# Reshaping a minibinder for an archaeal CBS domain protein

The target is a CBS domain-containing protein from Archaea, possibly a single domain of it.

Target sequence: MDLKPHNLQQFGQIKVGEIMIQDPLYITPNEKISTTELLMLRKNIGGLPVVSSRDEKQLLGIITQRDIRLAKFAMSIESQTLVRDLMTSEPYVAKKTDTLKNILKKMFRFNIERLPVVNEQNQLVGLVLERNILDKLAEFLINE

The site centers on a target helix where charged R66, D67 and R69 lie beside hydrophobic L70, F73 and A74, with loops nearby.

Starting minibinder, 87 residues: MRVIRVEDTERRRVHNYPFSDSQGGLSFIIVTIEPLGGDEVEYRFERFKTRRDGSIVLSLDVSERLTKEEAEEKVRGLEEFLREEDR

Here is the predicted structure of the unmutated complex.
């Protein structure tokens, strides 16, 4: 299967909503880092969106295993260290209506492995990983 | 990334570590080691990140009192971690 200009344009027009993780795991700022690290290990997850609450799900940030590891050189991580202490505020985000072309440009330009997906009210509705895009590309090529 | 150290247990030392963060921006860490007398130092860790508009934000700023050996171990660990993350 060749990727001709028309086929590549079709792939680029696929919407984020088609490939995103619909019910991503998330965490709140009040959670302990120790619990968060264990969750990441148990679920084999490198990063989690951070939301205001289960009810409102306002996106506040993102926390990754890299953030936790880096912080161990800043301070002793104790049982009382919270997600809000280490999370990255104001992450880049995507919308369900964004195209793969748009988010690929952003992800490559800024070396981003994951993008929270939010609605117009800044509520978390999904998560896009580089792996999701690769899986979609593989599916696209097989169906041609 | 390579940082040149100045060995002086009686003077303040400053290390600057630029790196690319996982959120698509340039970040940097400043570690300040301030002698407090004897074997004690104040170890200060500051992380700065570049926002999308180009502004710089202090995202982490913590200090603790450590022995000189503890502070040096943290610096060595950080340098090794950043070297591994670069390649």
């Amino acid at each position: 299967m060749d990727l001709k200009p028309h086929n590549l344009q079709q792939f680029g027009q696929i919407k984020v909503g088609e490939i995103m993780i619909q019910d991503p795991l998330y965490i709140t700022p009040n959670e302990k880092i120790s619990t968060t690290e264990l969750l990441m290990l148990r679920k084999n997850i490198g990063g989690l969106p951070v939301v205001s609450s289960r009810d409102e799900k306002q996106l506040l940030g993102i926390i990754t295993q890299r953030d936790i590891r880096l912080a161990k050189f800043a301070m002793s991580i104790e049982s009382q260290t919270l997600v809000r202490d280490l999370m990255t505020s104001e992450p880049y985000v995507a919308k369900k209506t964004d195209t793969l072309k748009n988010i690929l440009k952003k992800m490559f330009r800024f070396n981003i492995e994951r993008l929270p997906v939010v609605n117009e009210q800044n509520q978390l509705v999904g998560l896009v990983l580089e792996r999701n895009i690769l899986d979609k590309l593989a599916e696209f090529l097989i169906n041609e | 990334m390579r940082v040149i150290r100045v060995e002086d247990t009686e003077r303040r030392r400053v290390h600057n570590y630029p790196f690319s963060d996982s959120q698509g921006g340039l970040s940097f860490i400043i570690v300040t080691i301030e002698p407090l007398g004897g074997d004690e130092v104040e170890y200060r860790f500051e992380r700065f990140k570049t926002r999308r508009d180009g502004s710089i934000v202090l995202s982490l700023d913590v200090s603790e009192r450590l022995t000189k050996e503890e502070a040096e171990e943290k610096v060595r660990g950080l340098e090794e971690f950043l070297r591994e993350e670069d390649r």

Nothing here is measured: the structures are predictions, and every outcome rests on a computed score. Each round alters the baseline, the best binder so far, and is compared with it.

## L to F at position 60

Binder L60, on strand 4, grazes target A74 and D85. What does an aromatic ring do here?

Predicted affinity holds steady, and the baseline stays. F60 packs against target A74, M75 and L86 without evident benefit.

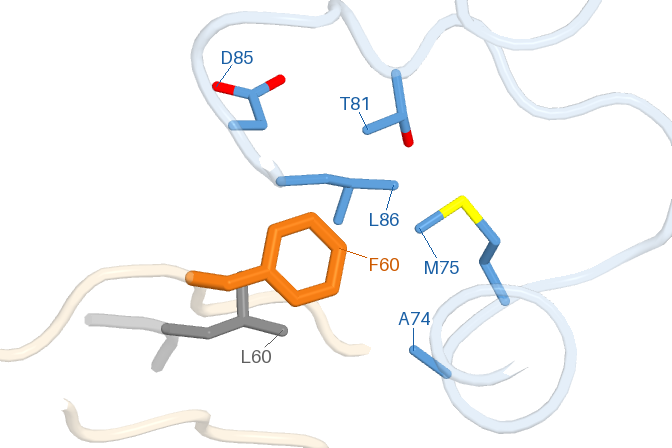
L to F at position 60 near target A74, M75 and L86, with the old side chain gray, the new orange and target residues blue. In every panel, a dashed line is a polar contact in that particular model; the discussion ignores those that don't recur across predictions.

## S to K at position 59

Binder S59, on strand 4, has no stable target contact. Does a long, positive side chain matter?

The score is essentially unchanged, so S59 remains. K59 only brushes target M87 and S89, probably too lightly to count.

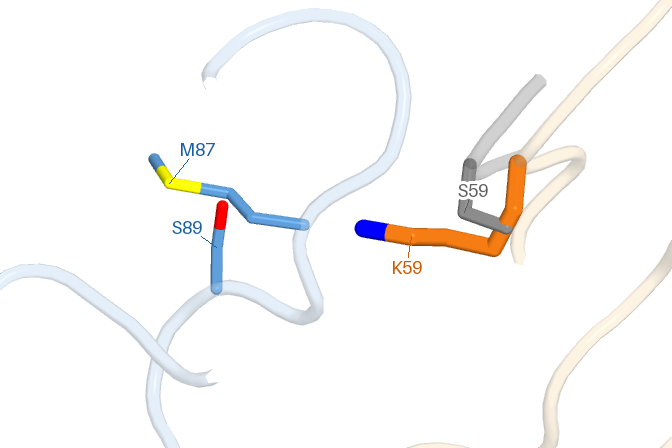
S to K at position 59, with target M87 and S89.

## F to L at position 45, R to K at 52, L to F at 60

Binder F45, on strand 3, rests on target F73 and A74; loop residue R52 meets target Y92; L60 skims target A74 and D85. What follows from changing all three?

The result is a tie, and none is kept. L45 loses target F73, K52 adds a hydrogen bond to target P91's backbone, and F60 gains hydrophobic packing. Gains and losses may cancel.

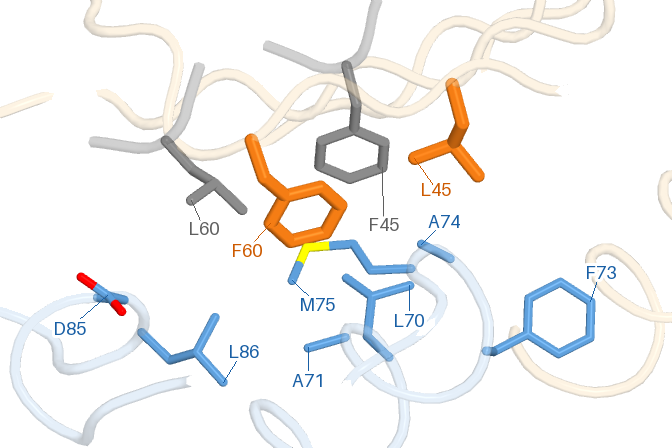
L to F at position 60 and F to L at 45, with target L70, F73, A74 and L86.

## G to K at position 77

Binder G77, in helix 2, hardly reaches target F73. What does adding a side chain do?

Predicted affinity stays level, and G77 is retained. K77 lies against target F73, but the contact appears to add little.

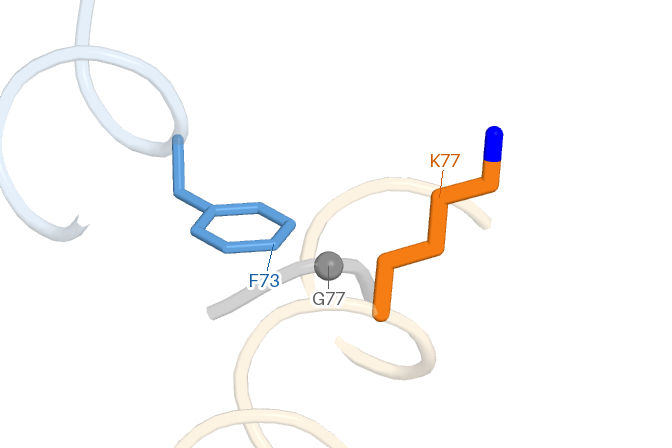
G to K at position 77, with target F73.

## L to I at position 78, F to K at 81

In binder helix 2, L78 touches target F73, while F81 covers target R69, L70 and F73. How do these substitutions fare?

Predicted affinity falls, and both are dropped. The binder can no longer be placed reliably, so its contacts are unknown. A charge facing hydrophobic residues is a plausible cause, though neither substitution is tested alone.

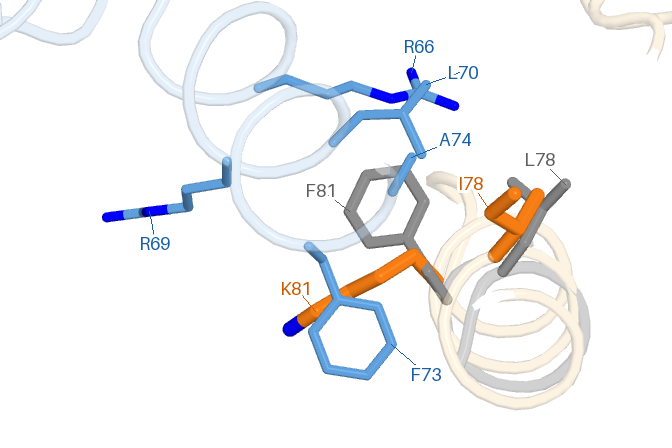
F to K at position 81 and L to I at 78, with target R69, L70 and F73.

## R to A at position 52, S to K at 55

In a binder loop, R52 leans on target Y92 and S55 has no lasting partner. What happens when the positive charge moves along the loop?

Predicted affinity rises, and this becomes the baseline. A52 still meets target Y92, and K55 finds no steady contact. Elsewhere, binder S22 gains a backbone hydrogen bond with target E113, while binder S20 loses one to target R66. A shifted fit may be responsible, but neither substitution can take sole credit.

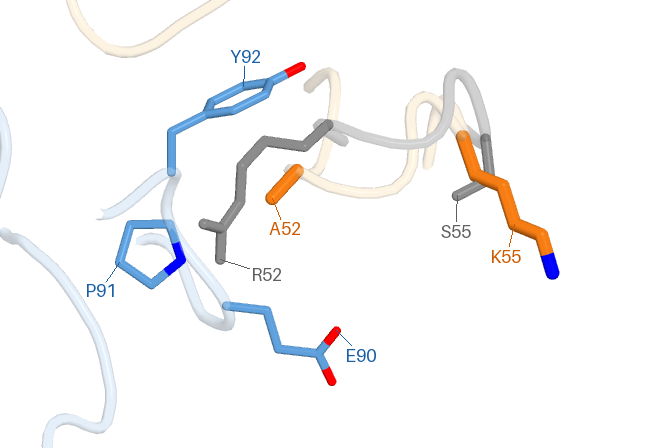
R to A at position 52 and S to K at 55 near target E90 and Y92, with the old binder overlaid on the new pose.

## S to R at position 20, I to L at 56, E to R at 73

Binder S20, on strand 1, grazes target R66 and N111; binder I56 and E73 make no stable contact. Do such peripheral positions matter?

The variant is inferior by the score and is set aside. The new residues hardly engage the target, and binder K49 loses its salt bridge to target D67. That loss, or positive charge near target R66, may contribute.

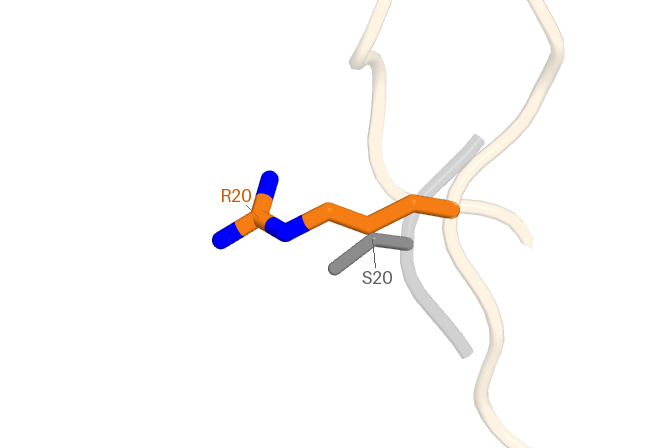
S to R at position 20, with the old binder overlaid on the new pose and no target residue close enough to draw.

## Q to M at position 23, F to N at 81, E to K at 85

Binder loop residue Q23 touches target I62, T64 and R114. In helix 2, F81 covers target R66, R69, L70 and F73, and E85 pairs with both those arginines. What does replacing the three do?

Predicted affinity is lower, so the baseline stands. M23 keeps its partners, but N81 retains only target F73 and K85 forms neither salt bridge. The helix substitutions are the likelier cause, though neither is isolated.

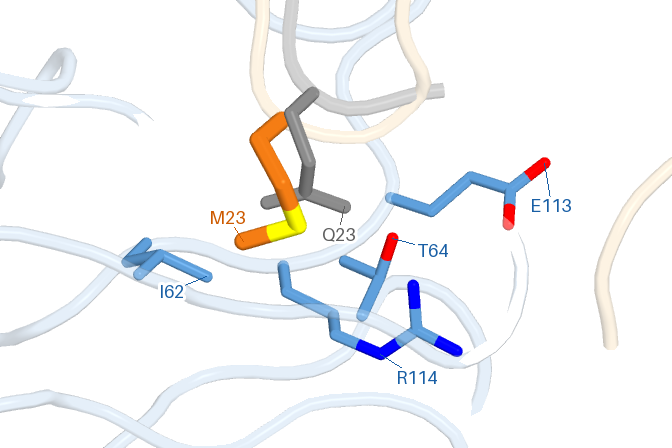
Q to M at position 23, with target I62, T64 and R114.

## R to W at position 47

Binder R47, on strand 3, forms a salt bridge with target D67. What comes of trading it for a large aromatic ring?

Predicted affinity is far higher, and W47 joins the baseline. It packs against target D67 and L70, while binder G24 gains a backbone hydrogen bond with target F110. The broad ring probably buries this part of the helix better than a flexible arginine does.

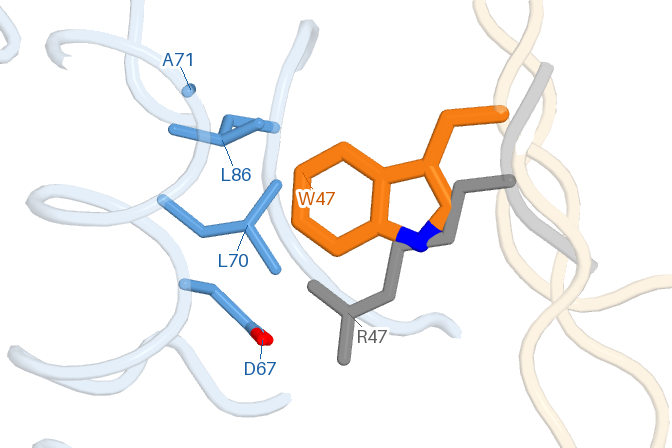
R to W at position 47, with target D67, L70, A71 and L86.

## E to N at position 85

Binder E85 forms salt bridges with target R66 and R69. What if it becomes neutral?

The score hardly moves, and E85 stays. N85 merely brushes target R66, suggesting that these bridges contribute little, perhaps because water competes for the charges.

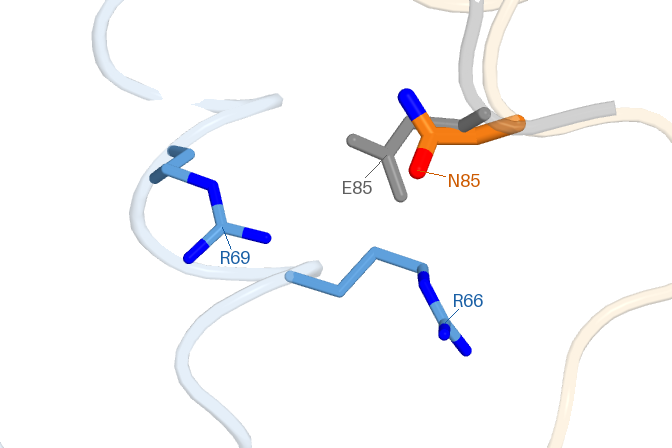
E to N at position 85, with target R66 and R69.

## Q to E at position 23

Binder Q23 sits against target I62 and T64. How does a negative charge fare here?

Predicted affinity is about the same, so Q23 remains. E23 pairs with target R114, but binder G24 loses its bond to target F110, possibly offsetting the gain.

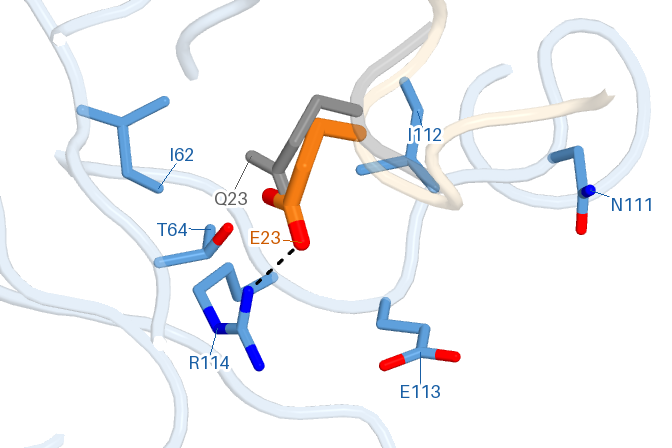
Q to E at position 23, with target I62, T64 and R114.

## A to V at position 52

Binder A52 now touches target F110 and hydrogen-bonds through its backbone to target Y92. What does a branched side chain change?

Predicted affinity falls, and A52 is retained. V52 packs against target P91 and Y92, and the bond from binder G24 to target F110 disappears. Branching next to the backbone may reposition the loop unfavorably.

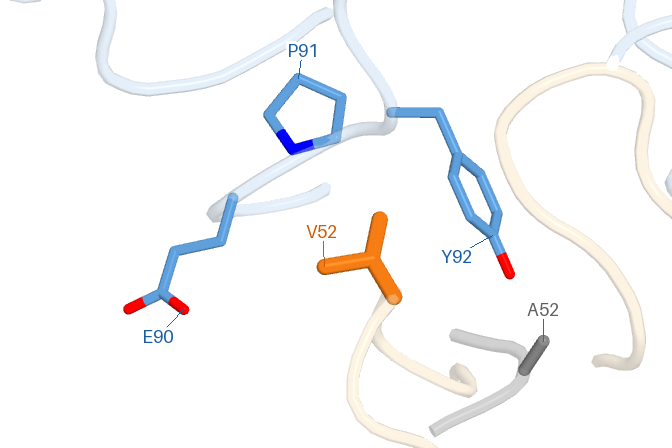
A to V at position 52 near target P91 and Y92, with the old binder overlaid on the new pose.

## S to A at position 22

Binder loop residue S22 hydrogen-bonds to target E113 through both backbone and side chain. Does its hydroxyl matter?

The two designs score alike, leaving the baseline in place. A22 preserves the backbone bond and packing, so the hydroxyl seems dispensable.

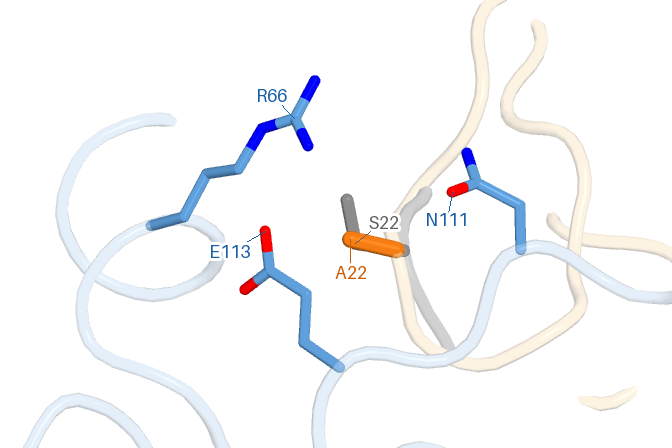
S to A at position 22, with target N111 and E113.

## L to E at position 60

Binder L60 lightly contacts target M75, D85 and L86. What does an acidic residue do there?

Predicted affinity falls sharply, and the substitution is discarded. E60 presses against target M75 and L86, and binder K49 loses its salt bridge to target D67. Burying a carboxylate among hydrophobic groups, near acidic target D85, is probably costly.

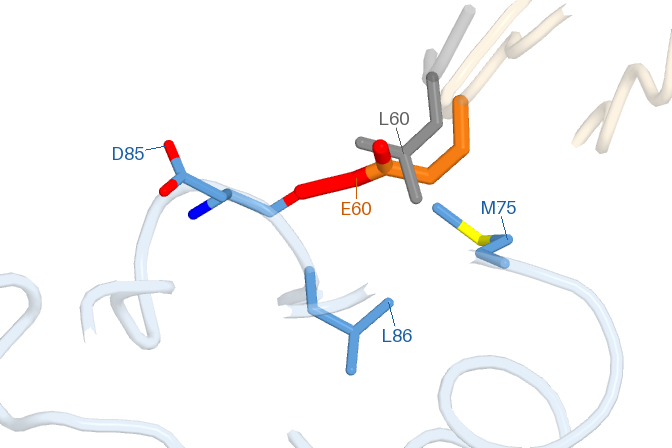
L to E at position 60, with target M75, D85 and L86.

## F to M at position 45, L to G at 58, K to Y at 74

Binder F45 contacts target A74 and M75, L58 on strand 4 meets target L86, and K74 in helix 2 skims target F73 through S76. How does this combination compare?

It is level by the score and is not carried forward. M45 keeps its partners, G58 loses target L86, and Y74 adds packing and a hydrogen bond to target S76's backbone. These changes may balance.

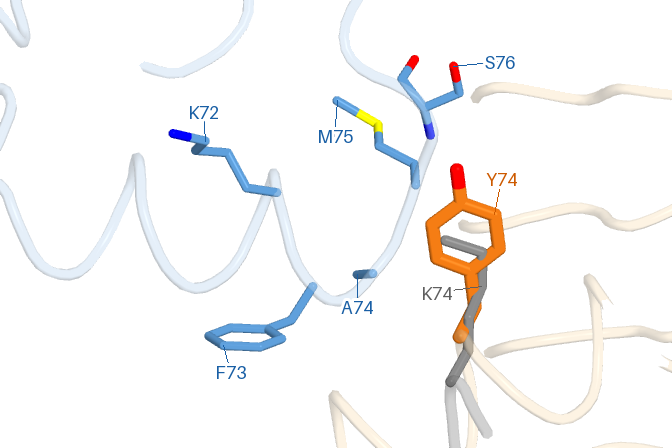
K to Y at position 74, with target A74, M75 and S76.

## S to D at position 22, L to G at 58, L to F at 60

Binder S22 bonds to target E113, L58 rests on target L86, and L60 grazes target M75, D85 and L86. What is the joint effect of replacing them?

The variant is superior by the score, and all three enter the baseline. D22 forms a salt bridge with target R114 and a hydrogen bond with target T64, despite lying near negative target D67. G58 barely reaches target M87, while F60 nestles among target A71, M75, T81, D85 and L86.

F60 alone makes no difference on an earlier baseline, so D22, or room left by G58, may matter. This round cannot separate them.

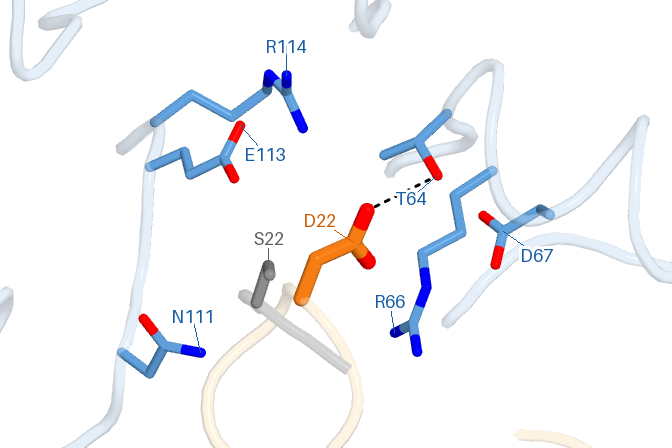
S to D at position 22, with target T64, D67, E113 and R114.

## T to S at position 67

Binder T67, on strand 4, has no persistent target contact. Does removing a methyl group register?

Predicted affinity is effectively unchanged, and T67 stays. S67 also lacks a partner, which probably explains the tie.

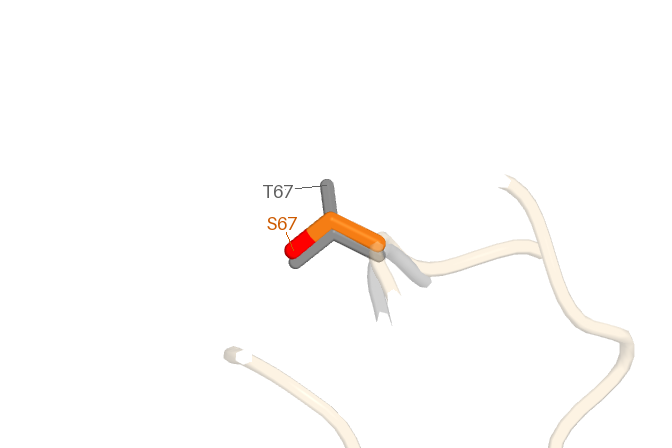
T to S at position 67, with no target residue near enough to draw.

## A to R at position 52

Binder A52 lies against target F110. What happens when the original arginine returns?

The score is much the same, so A52 remains. R52 also touches target F110. This suggests that size alone does not explain valine's setback, and that alanine is not essential here.

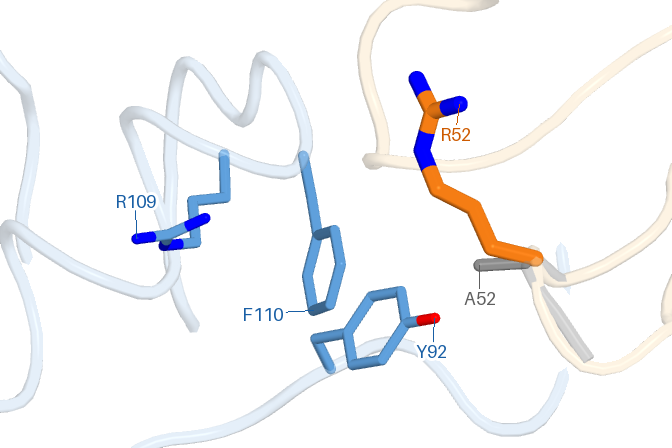
A to R at position 52, with target Y92, R109 and F110.

## The best design and what the target wants

The best design comes from round 16 and carries D22, W47, A52, K55, G58 and F60. Its modelled interface is confident, and its predicted affinity is far higher than the starting binder's.

Final sequence: MRVIRVEDTERRRVHNYPFSDDQGGLSFIIVTIEPLGGDEVEYRFEWFKTRADGKIVGSFDVSERLTKEEAEEKVRGLEEFLREEDR

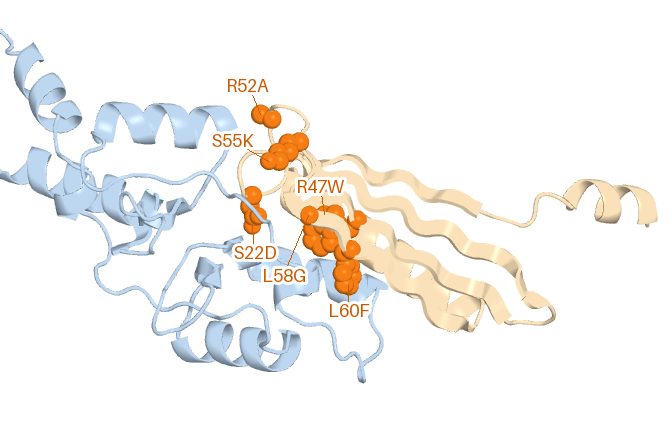
The final complex, with the target pale blue, the binder pale orange and side chains that differ from the start as orange spheres.

The predictions favor aromatic and hydrophobic cover over the target helix. The clearest case is binder W47, against target D67, L70 and L86. Binder L78 and F81 cover target F73, and both combinations that make position 81 polar lower predicted affinity. Binder position 60 suits leucine or phenylalanine.

Around this core, the favored design pairs binder D22 with target R114, binder K49 with target D67, and binder K55 with target E90, although no round isolates their value. An extra contact or salt bridge often changes nothing by itself. The predictions argue against valine at binder position 52, against giving up the ring at 81 and, most strongly, against a negative charge at 60.